The surface this nanobody covers is a patch where strands, the end of a helix and an adjoining loop meet on an RNase H family protein from Clostridium scindens. It offers aromatic side chains, arginines and exposed backbone. All structures and outcomes here come from computation, and none has been measured.

Target sequence: MYEIHIFTSVDSANTRKSKKTYQYRLTWKKEVREGTGEIEGTLHEATLQALVEAMRRINQSCKIHIHSGDRYVLNMIDSQLDRWAGNGFRTAKGEPVQSKGLWEELWRLAKGQLIITEKGE

Starting nanobody (VHH): QVKLEESGGGLVQAGRSLRLSCAASEHTLSTFIMGWFRQAPGKERESVAVIRAFDGSISYADSVKGRFTISRDNAKKTLYLQMNSLKPEDTAVYYCAASDTIFDDFNSWGQGTQVTVSS

Predicted starting complex, target first:
């Protein structure tokens, strides 16, 4: 019933581990909530951290539109997240997926939510 | 905004138990999240326990896990905090808080109830 949007950004497209500043914005009708943080990590880890922090702020079952320039993260949400939850967050080779802890937390937060990734951004 | 009224505070000996209650006013029809916070003298207010209305999920501060239990009675519009194995470090003013948005920021607060734990 409630429909919201999450927007994430990271201050660098650099994929190597380094200091990243990430931001997120949540919108529901006229309501806006924002957050920012720093992480020593990859681009994808910074994007995941922003999403996790945004998702923690939602108190209701919602249809959630995720907007991010990080297409890898959006693709993994669409194609892999449920599969990883079913196999203990492991790759086909049996190794833990990169950033397993963040993916586990995102999966936990996504329960009861309808997630729509917005890849045209 | 909802009106919140805490009760059940007092002076108790360390190791004993106390139950706090938070009565919500008729303005609570849109409450999405409720919780207990505390503030000790000279310290910042900190989260103790939070419960989300839509799925009943609960989180606790590490310092109270295993000792405190948050619960609610929706029919009575009451939130509870059962505090077991109390320590002098638990001494604080305890506040009930709620949110009437779908987001997690608490926008309604009670006046607080004093809990003092003597050794």
């Amino acid at each position: 019933m409630y429909e919201i949007h999450i927007f994430t950004s990271v201050d660098s497209a650099n994929t190597r581990k380094s200091k990243k500043t990430y931001q997120y914005r949540l919108t529901w009708k006229k309501e806006v909530r924002e957050g920012t943080g720093e992480i020593e990590g990859t681009l994808h880890e910074a994007t995941l951290q922003a999403l996790v922090e945004a998702m923690r702020r939602i108190n209701q079952s919602c249809k959630i539109h995720i907007h991010s320039g990080d297409r890898y993260v959006l693709n993994m949400i669409d194609s892999q997240l449920d599969r990883w939850a079913g196999n203990g967050f492991r790759t086909a080779k049996g190794e833990p997926v990169q950033s397993k802890g963040l993916w586990e937390e995102l999966w936990r937060l996504a329960k009861g939510q309808l997630i729509i990734t917005e890849k045209g951004e | 905004q909802v009106k919140l009224e805490e009760s059940g505070g007092g002076l108790v000996q360390a190791g004993r138990s106390l139950r706090l209650s938070c009565a919500a006013s008729e303005h609570t029809l849109s409450t999405f999240i409720m919780g207990w916070f505390r503030q000790a003298p000279g310290k910042e207010r900190e989260s103790v326990a939070v419960i989300r209305a839509f799925d009943g999920s609960i989180s606790y501060a590490d310092s109270v896990k295993g000792r405190f239990t948050i619960s609610r009675d929706n029919a009575k519009k009451t939130l509870y905090l059962q505090m077991n194995s109390l320590k002098p470090e638990d001494t604080a003013v305890y506040y009930c808080a709620a949110s009437d948005t779908i987001f997690d920021d608490f926008n309604s607060w009670g006046q607080g109830t004093q809990v003092t734990v003597s050794s």

Numbering is sequential along each chain, not by an antibody scheme. At the start, the binder's CDR3 runs alongside target Arg57 and Asn59 and reaches across to Trp28 and Arg33, while CDR1 and CDR2 meet the loop around Asn59. Each variant is made from the parent, the best design so far.

What does Phe54Tyr/Thr101Leu/Phe103Leu do? In CDR2, Phe54 rests on target Asn59, Gln60 and Ser61. In CDR3, Thr101 grazes target Arg33 and Asn59, while Phe103 lies against Leu26, Trp28 and Arg33 and hydrogen-bonds through its backbone to Asn59.

Result: Predicted affinity falls, and the parent stays. No reliable pose emerges, so contacts cannot explain the loss.

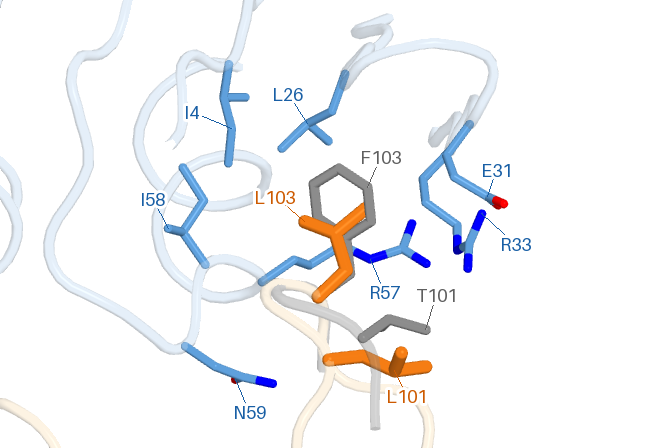
Phe103Leu and Thr101Leu, with old side chains gray and new ones orange, near target Leu26, Arg33 and Asn59 in blue. Each close-up shows one of several predicted models, with close polar atoms joined by dashes; the text counts only contacts that most of the models share.

How does Thr101Ser/Phe103Glu fare? It trims the lightly engaged threonine and puts an acid where the ring meets target Leu26, Trp28 and Arg33.

Result: This is a poorer predicted binder, with no dependable placement. A carboxylate may suit that largely nonpolar patch badly, even with an arginine nearby.

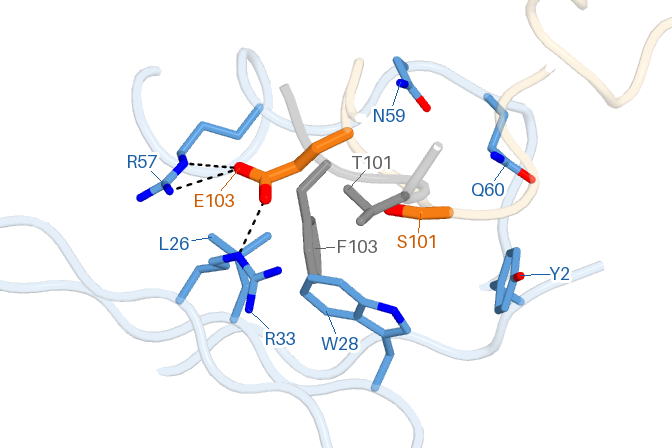
Phe103Glu and Thr101Ser beside target Leu26, Trp28 and Arg33.

What follows from Arg52Lys/Ile102Ala/Asp104Gly? Arg52 in CDR2 hydrogen-bonds to the backbone of target Ile58. In CDR3, Ile102 contacts target Tyr2, Trp28 and Gln60 and pairs backbones with Asn59, while Asp104 makes a salt bridge and a backbone hydrogen bond with target Arg57.

Result: Predicted affinity drops, and the pose is uncertain. Lost packing and a more flexible CDR3 are plausible causes.

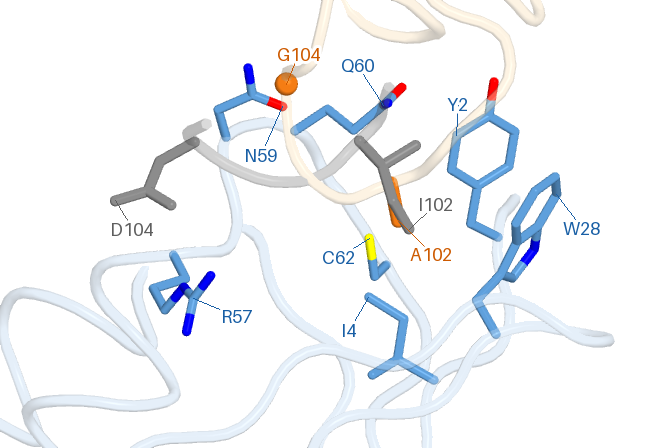
Ile102Ala and Asp104Gly with target Tyr2, Trp28 and Arg57.

What about two leucines, Ile102Leu/Asp104Leu? One reshapes the side chain against target Tyr2 and Trp28, and the other removes the charge facing Arg57.

Result: The variant is a poorer predicted binder and cannot be placed with confidence. Either the shifted branch point or the lost polar group could be responsible.

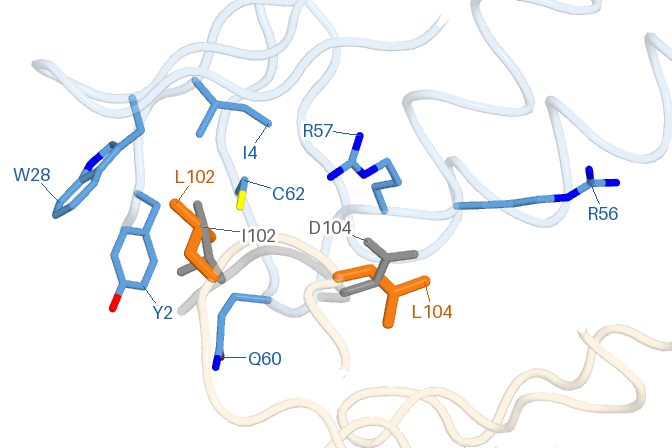
Ile102Leu and Asp104Leu near target Tyr2, Trp28 and Arg57.

How does Phe54Asp/Phe103Ile/Asp104Tyr compare? It replaces the rings lying on target Gln60 and Trp28, and puts a new ring where the acid pairs with Arg57.

Result: Predicted affinity falls. Without a trustworthy pose, the effects of these very different substitutions remain unexplained.

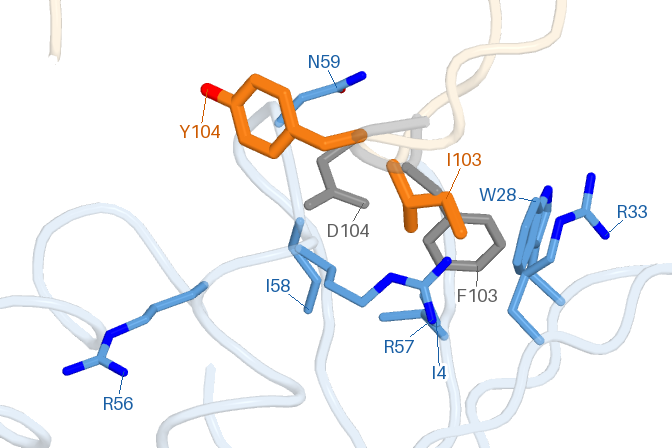
Phe103Ile and Asp104Tyr beside target Trp28, Arg33 and Arg57.

What happens with Phe32Tyr/Thr101Ser/Phe103Met? Phe32 in CDR1 sits against target Tyr2 and Gln60, Thr101 makes only glancing contact, and Phe103 covers target Leu26 and Trp28.

Result: A poorer predicted binder results, its position unresolved. Flexible methionine may be a weak stand-in for a flat ring, though that change is not isolated.

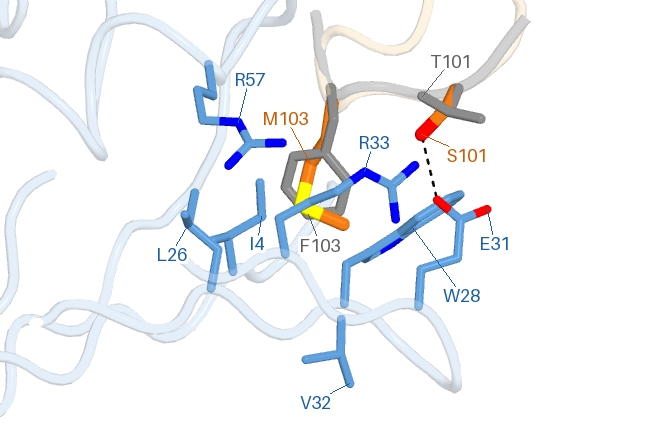
Phe103Met and Thr101Ser with target Leu26, Trp28 and Arg33.

Where does Thr101Ile/Asp104Gln/Asp105Glu lead? Thr101 brushes target Asn59, while the CDR3 aspartates form salt bridges, Asp104 with target Arg57 and Asp105 with target Arg33.

Result: Predicted affinity declines, and no convincing complex forms in the model. The longer side chains may overshoot their partners.

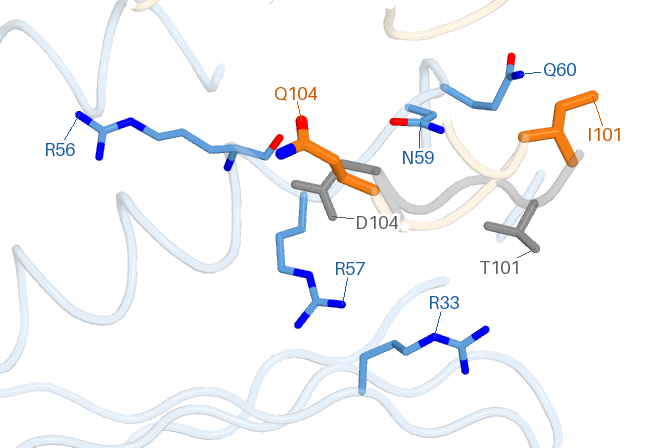
Asp104Gln and Thr101Ile near target Arg33, Arg57 and Asn59.

What is the effect of Phe32Gln/Phe54Leu/Ile102Gly? All three original residues touch target Gln60, and binder Phe32 and Ile102 also share target Tyr2.

Result: It is a poorer predicted binder, lacking a settled pose. Stripping so much nonpolar surface from one area probably costs packing.

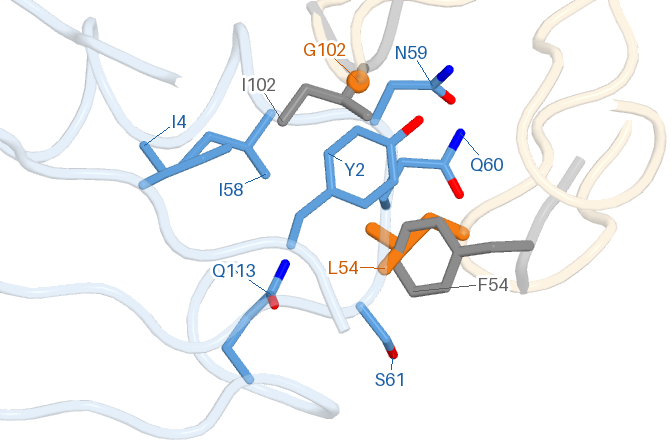
Ile102Gly and Phe54Leu beside target Tyr2, Asn59 and Gln60.

What do the larger rings of Phe32Tyr/Phe54Trp bring? Phe32 meets target Tyr2 and Gln60, and Phe54 lies along the target loop from Asn59 to Ser61.

Result: Predicted affinity falls. Crowding at either site is possible, but the placement is too doubtful to show it.

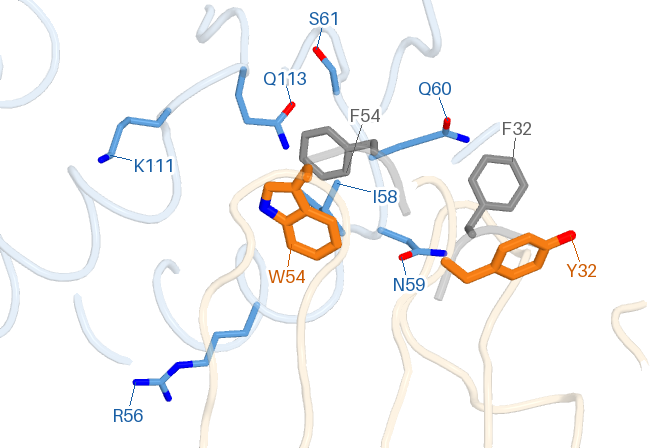
Phe54Trp and Phe32Tyr with target Asn59, Gln60 and Ser61.

How does Ile102Met/Phe103Ser perform? Both original side chains press against target Trp28. One becomes longer and unbranched, the other small and polar.

Result: The variant is a poorer predicted binder, with no reliable pose of its own. Weaker nonpolar cover for Trp28 is a reasonable guess.

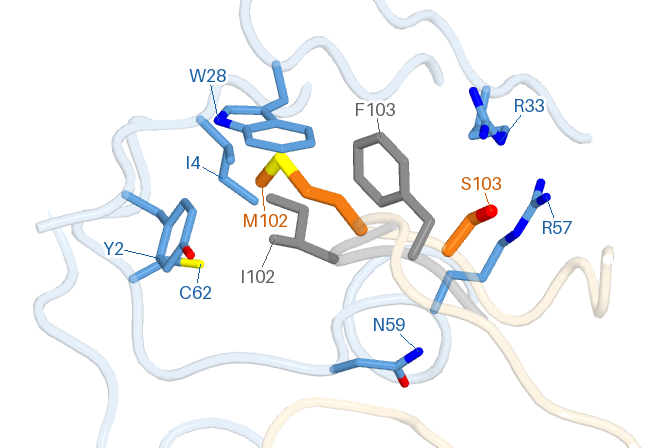
Ile102Met and Phe103Ser, laid onto the parent's pose, near target Tyr2, Trp28 and Arg33.

What does Arg52Trp do alone? The arginine donates a hydrogen bond to the backbone of target Ile58.

Result: Predicted affinity goes down, leaving the starting design as parent. The pose is unclear, but a rigid indole probably cannot reproduce arginine's reach to that backbone.

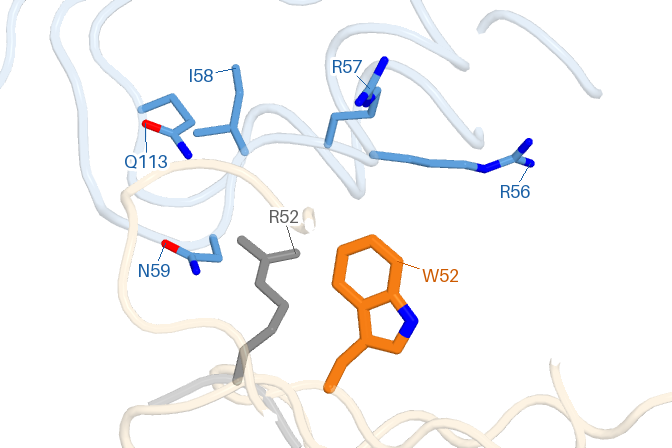
Arg52Trp beside target Arg57, Ile58 and Asn59.

What does Asp104Asn do alone? It keeps the size but removes the charge of the residue that forms a salt bridge and pairs backbones with target Arg57.

Result: Predicted affinity rises, and this variant becomes the parent. Asn104 gives up the salt bridge but keeps the backbone bond and packing with Arg57, adding a hydrogen bond to the backbone of target Arg56 and contact with Asn59. Elsewhere, binder Thr101 gains target Trp28 and binder Ile102 gains target Ile4, while binder Ile33 eases away from Asn59. The likely reason is that an amide can donate a hydrogen bond to a backbone carbonyl, which a carboxylate cannot. Glutamine's earlier loss, though alongside other substitutions, suggests that length matters too.

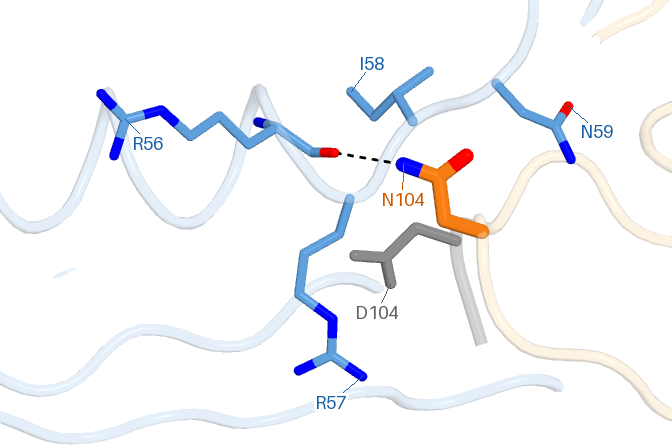
Asp104Asn with target Arg56, Arg57 and Asn59.

How does Ile33Leu/Phe54Ser fare? In this parent, Ile33 in CDR1 only skims target Asn59, and Phe54 leans on target Gln60.

Result: This is a better predicted binder, and both substitutions carry forward. Leu33 settles against Asn59, while Ser54 scarcely reaches Asn59 and Gln60. Leucine's shape may fit the loop better, and the ring at 54 appears dispensable here, but neither change can take the credit alone.

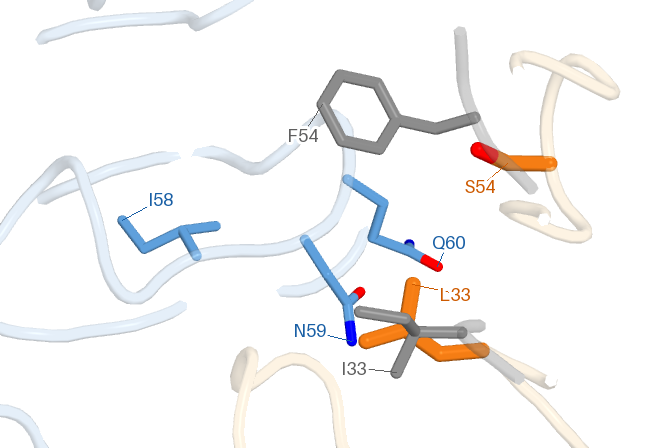
Phe54Ser and Ile33Leu near target Ile58, Asn59 and Gln60.

What follows from Phe32Tyr/Ser99Ala/Asn104Asp? Phe32 now contacts target Tyr2, Trp28 and Gln60, Ser99 in CDR3 grazes target Asn59, and Asn104 bonds to the backbones of target Arg56 and Arg57.

Result: Predicted affinity falls sharply, no credible pose remains, and the parent is kept. Undoing the favorable amide probably contributes, though the other two substitutions may add to the loss.

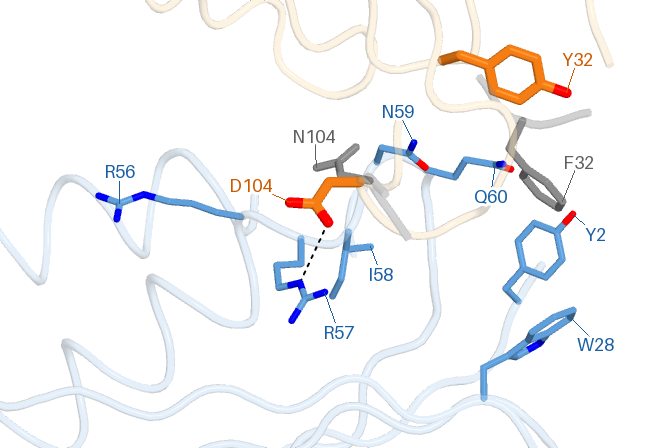
Asn104Asp and Phe32Tyr beside target Tyr2, Trp28, Arg56 and Arg57.

What happens with Leu29Ala/Asp100Ser/Ile102Val? Leu29 in CDR1 has no consistent target contact, and Asp100 in CDR3 just brushes target Trp28. Ile102 sits among target Tyr2, Ile4, Trp28 and Gln60, with its backbone bonded to Asn59.

Result: Predicted affinity rises, and all three substitutions pass to the new parent. Ala29 and Ser100 engage no more than their predecessors did. Val102 keeps isoleucine's packing partners and adds target Cys62, retaining the backbone pairing with Asn59 but losing another hydrogen bond to it. Valine's compact, beta-branched shape may seat better, which would fit the losses in variants carrying alanine, glycine, leucine or methionine here. Indirect effects from positions 29 and 100 remain possible.

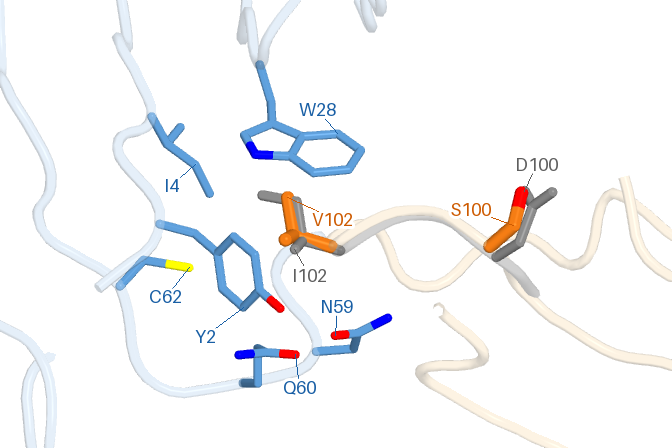
Ile102Val and Asp100Ser with target Tyr2, Ile4, Trp28 and Cys62.

How does Phe32Leu/Ser54Tyr compare? Phe32 lies against target Tyr2, Trp28 and Gln60, whereas Ser54 hardly meets Gln60.

Result: It is a poorer predicted binder, so the parent stands. Leu32 holds only Tyr2, while Tyr54 gains packing on target Gln60 and Ser61. The added contact at 54 seemingly fails to repay what is lost at 32, or is itself unhelpful.

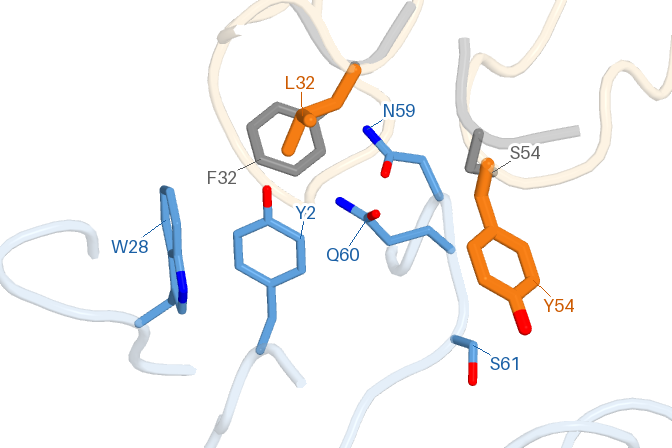
Phe32Leu and Ser54Tyr near target Tyr2, Trp28, Gln60 and Ser61.

The best design overall carries Leu29Ala/Ile33Leu/Phe54Ser/Asp100Ser/Ile102Val/Asp104Asn. It is a far better predicted binder than the start, and its interface is modelled with moderate confidence.

Final sequence: QVKLEESGGGLVQAGRSLRLSCAASEHTASTFLMGWFRQAPGKERESVAVIRASDGSISYADSVKGRFTISRDNAKKTLYLQMNSLKPEDTAVYYCAASSTVFNDFNSWGQGTQVTVSS

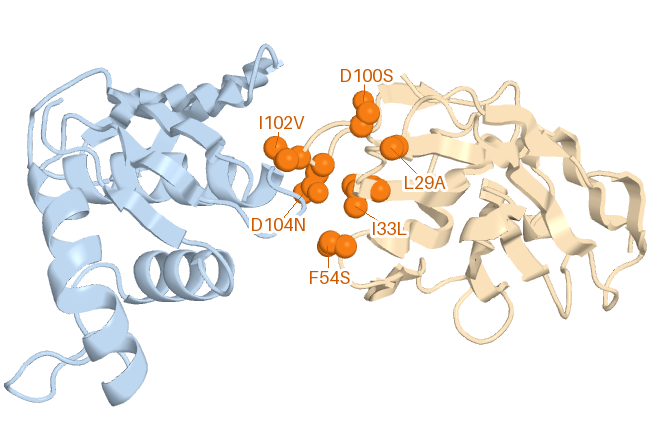
The whole final complex, with the target pale blue, the binder pale orange and the side chains that differ from the start as orange spheres.

Against this target, the predictions favor an interface carried by CDR3, with the backbones of binder residues 101 to 104 hydrogen-bonded to target Asn59 and Arg57. They favor a compact, beta-branched valine at 102 among target Tyr2, Ile4, Trp28 and Cys62, and phenylalanine at 103 over target Leu26, Trp28, Glu31 and Arg33. At 104 they favor a short neutral amide that reaches the backbone of target Arg56, the only gain traced to a single substitution. Binder Thr101 stays against target Trp28 and Glu31, and binder Asp105 keeps its salt bridge to Arg33.

Around this core, the favored binder has phenylalanine at 32 against target Tyr2, Trp28 and Gln60, leucine at 33 on Asn59, arginine at 52, now bonded to the backbone of Asn59, and a small serine at 54. The predictions argue against tryptophan at 52 and a return to aspartate at 104. They also discourage replacing binder Phe32 or Phe103, giving up beta-branching at 102, and enlarging 104, although those lessons come only from combined substitutions.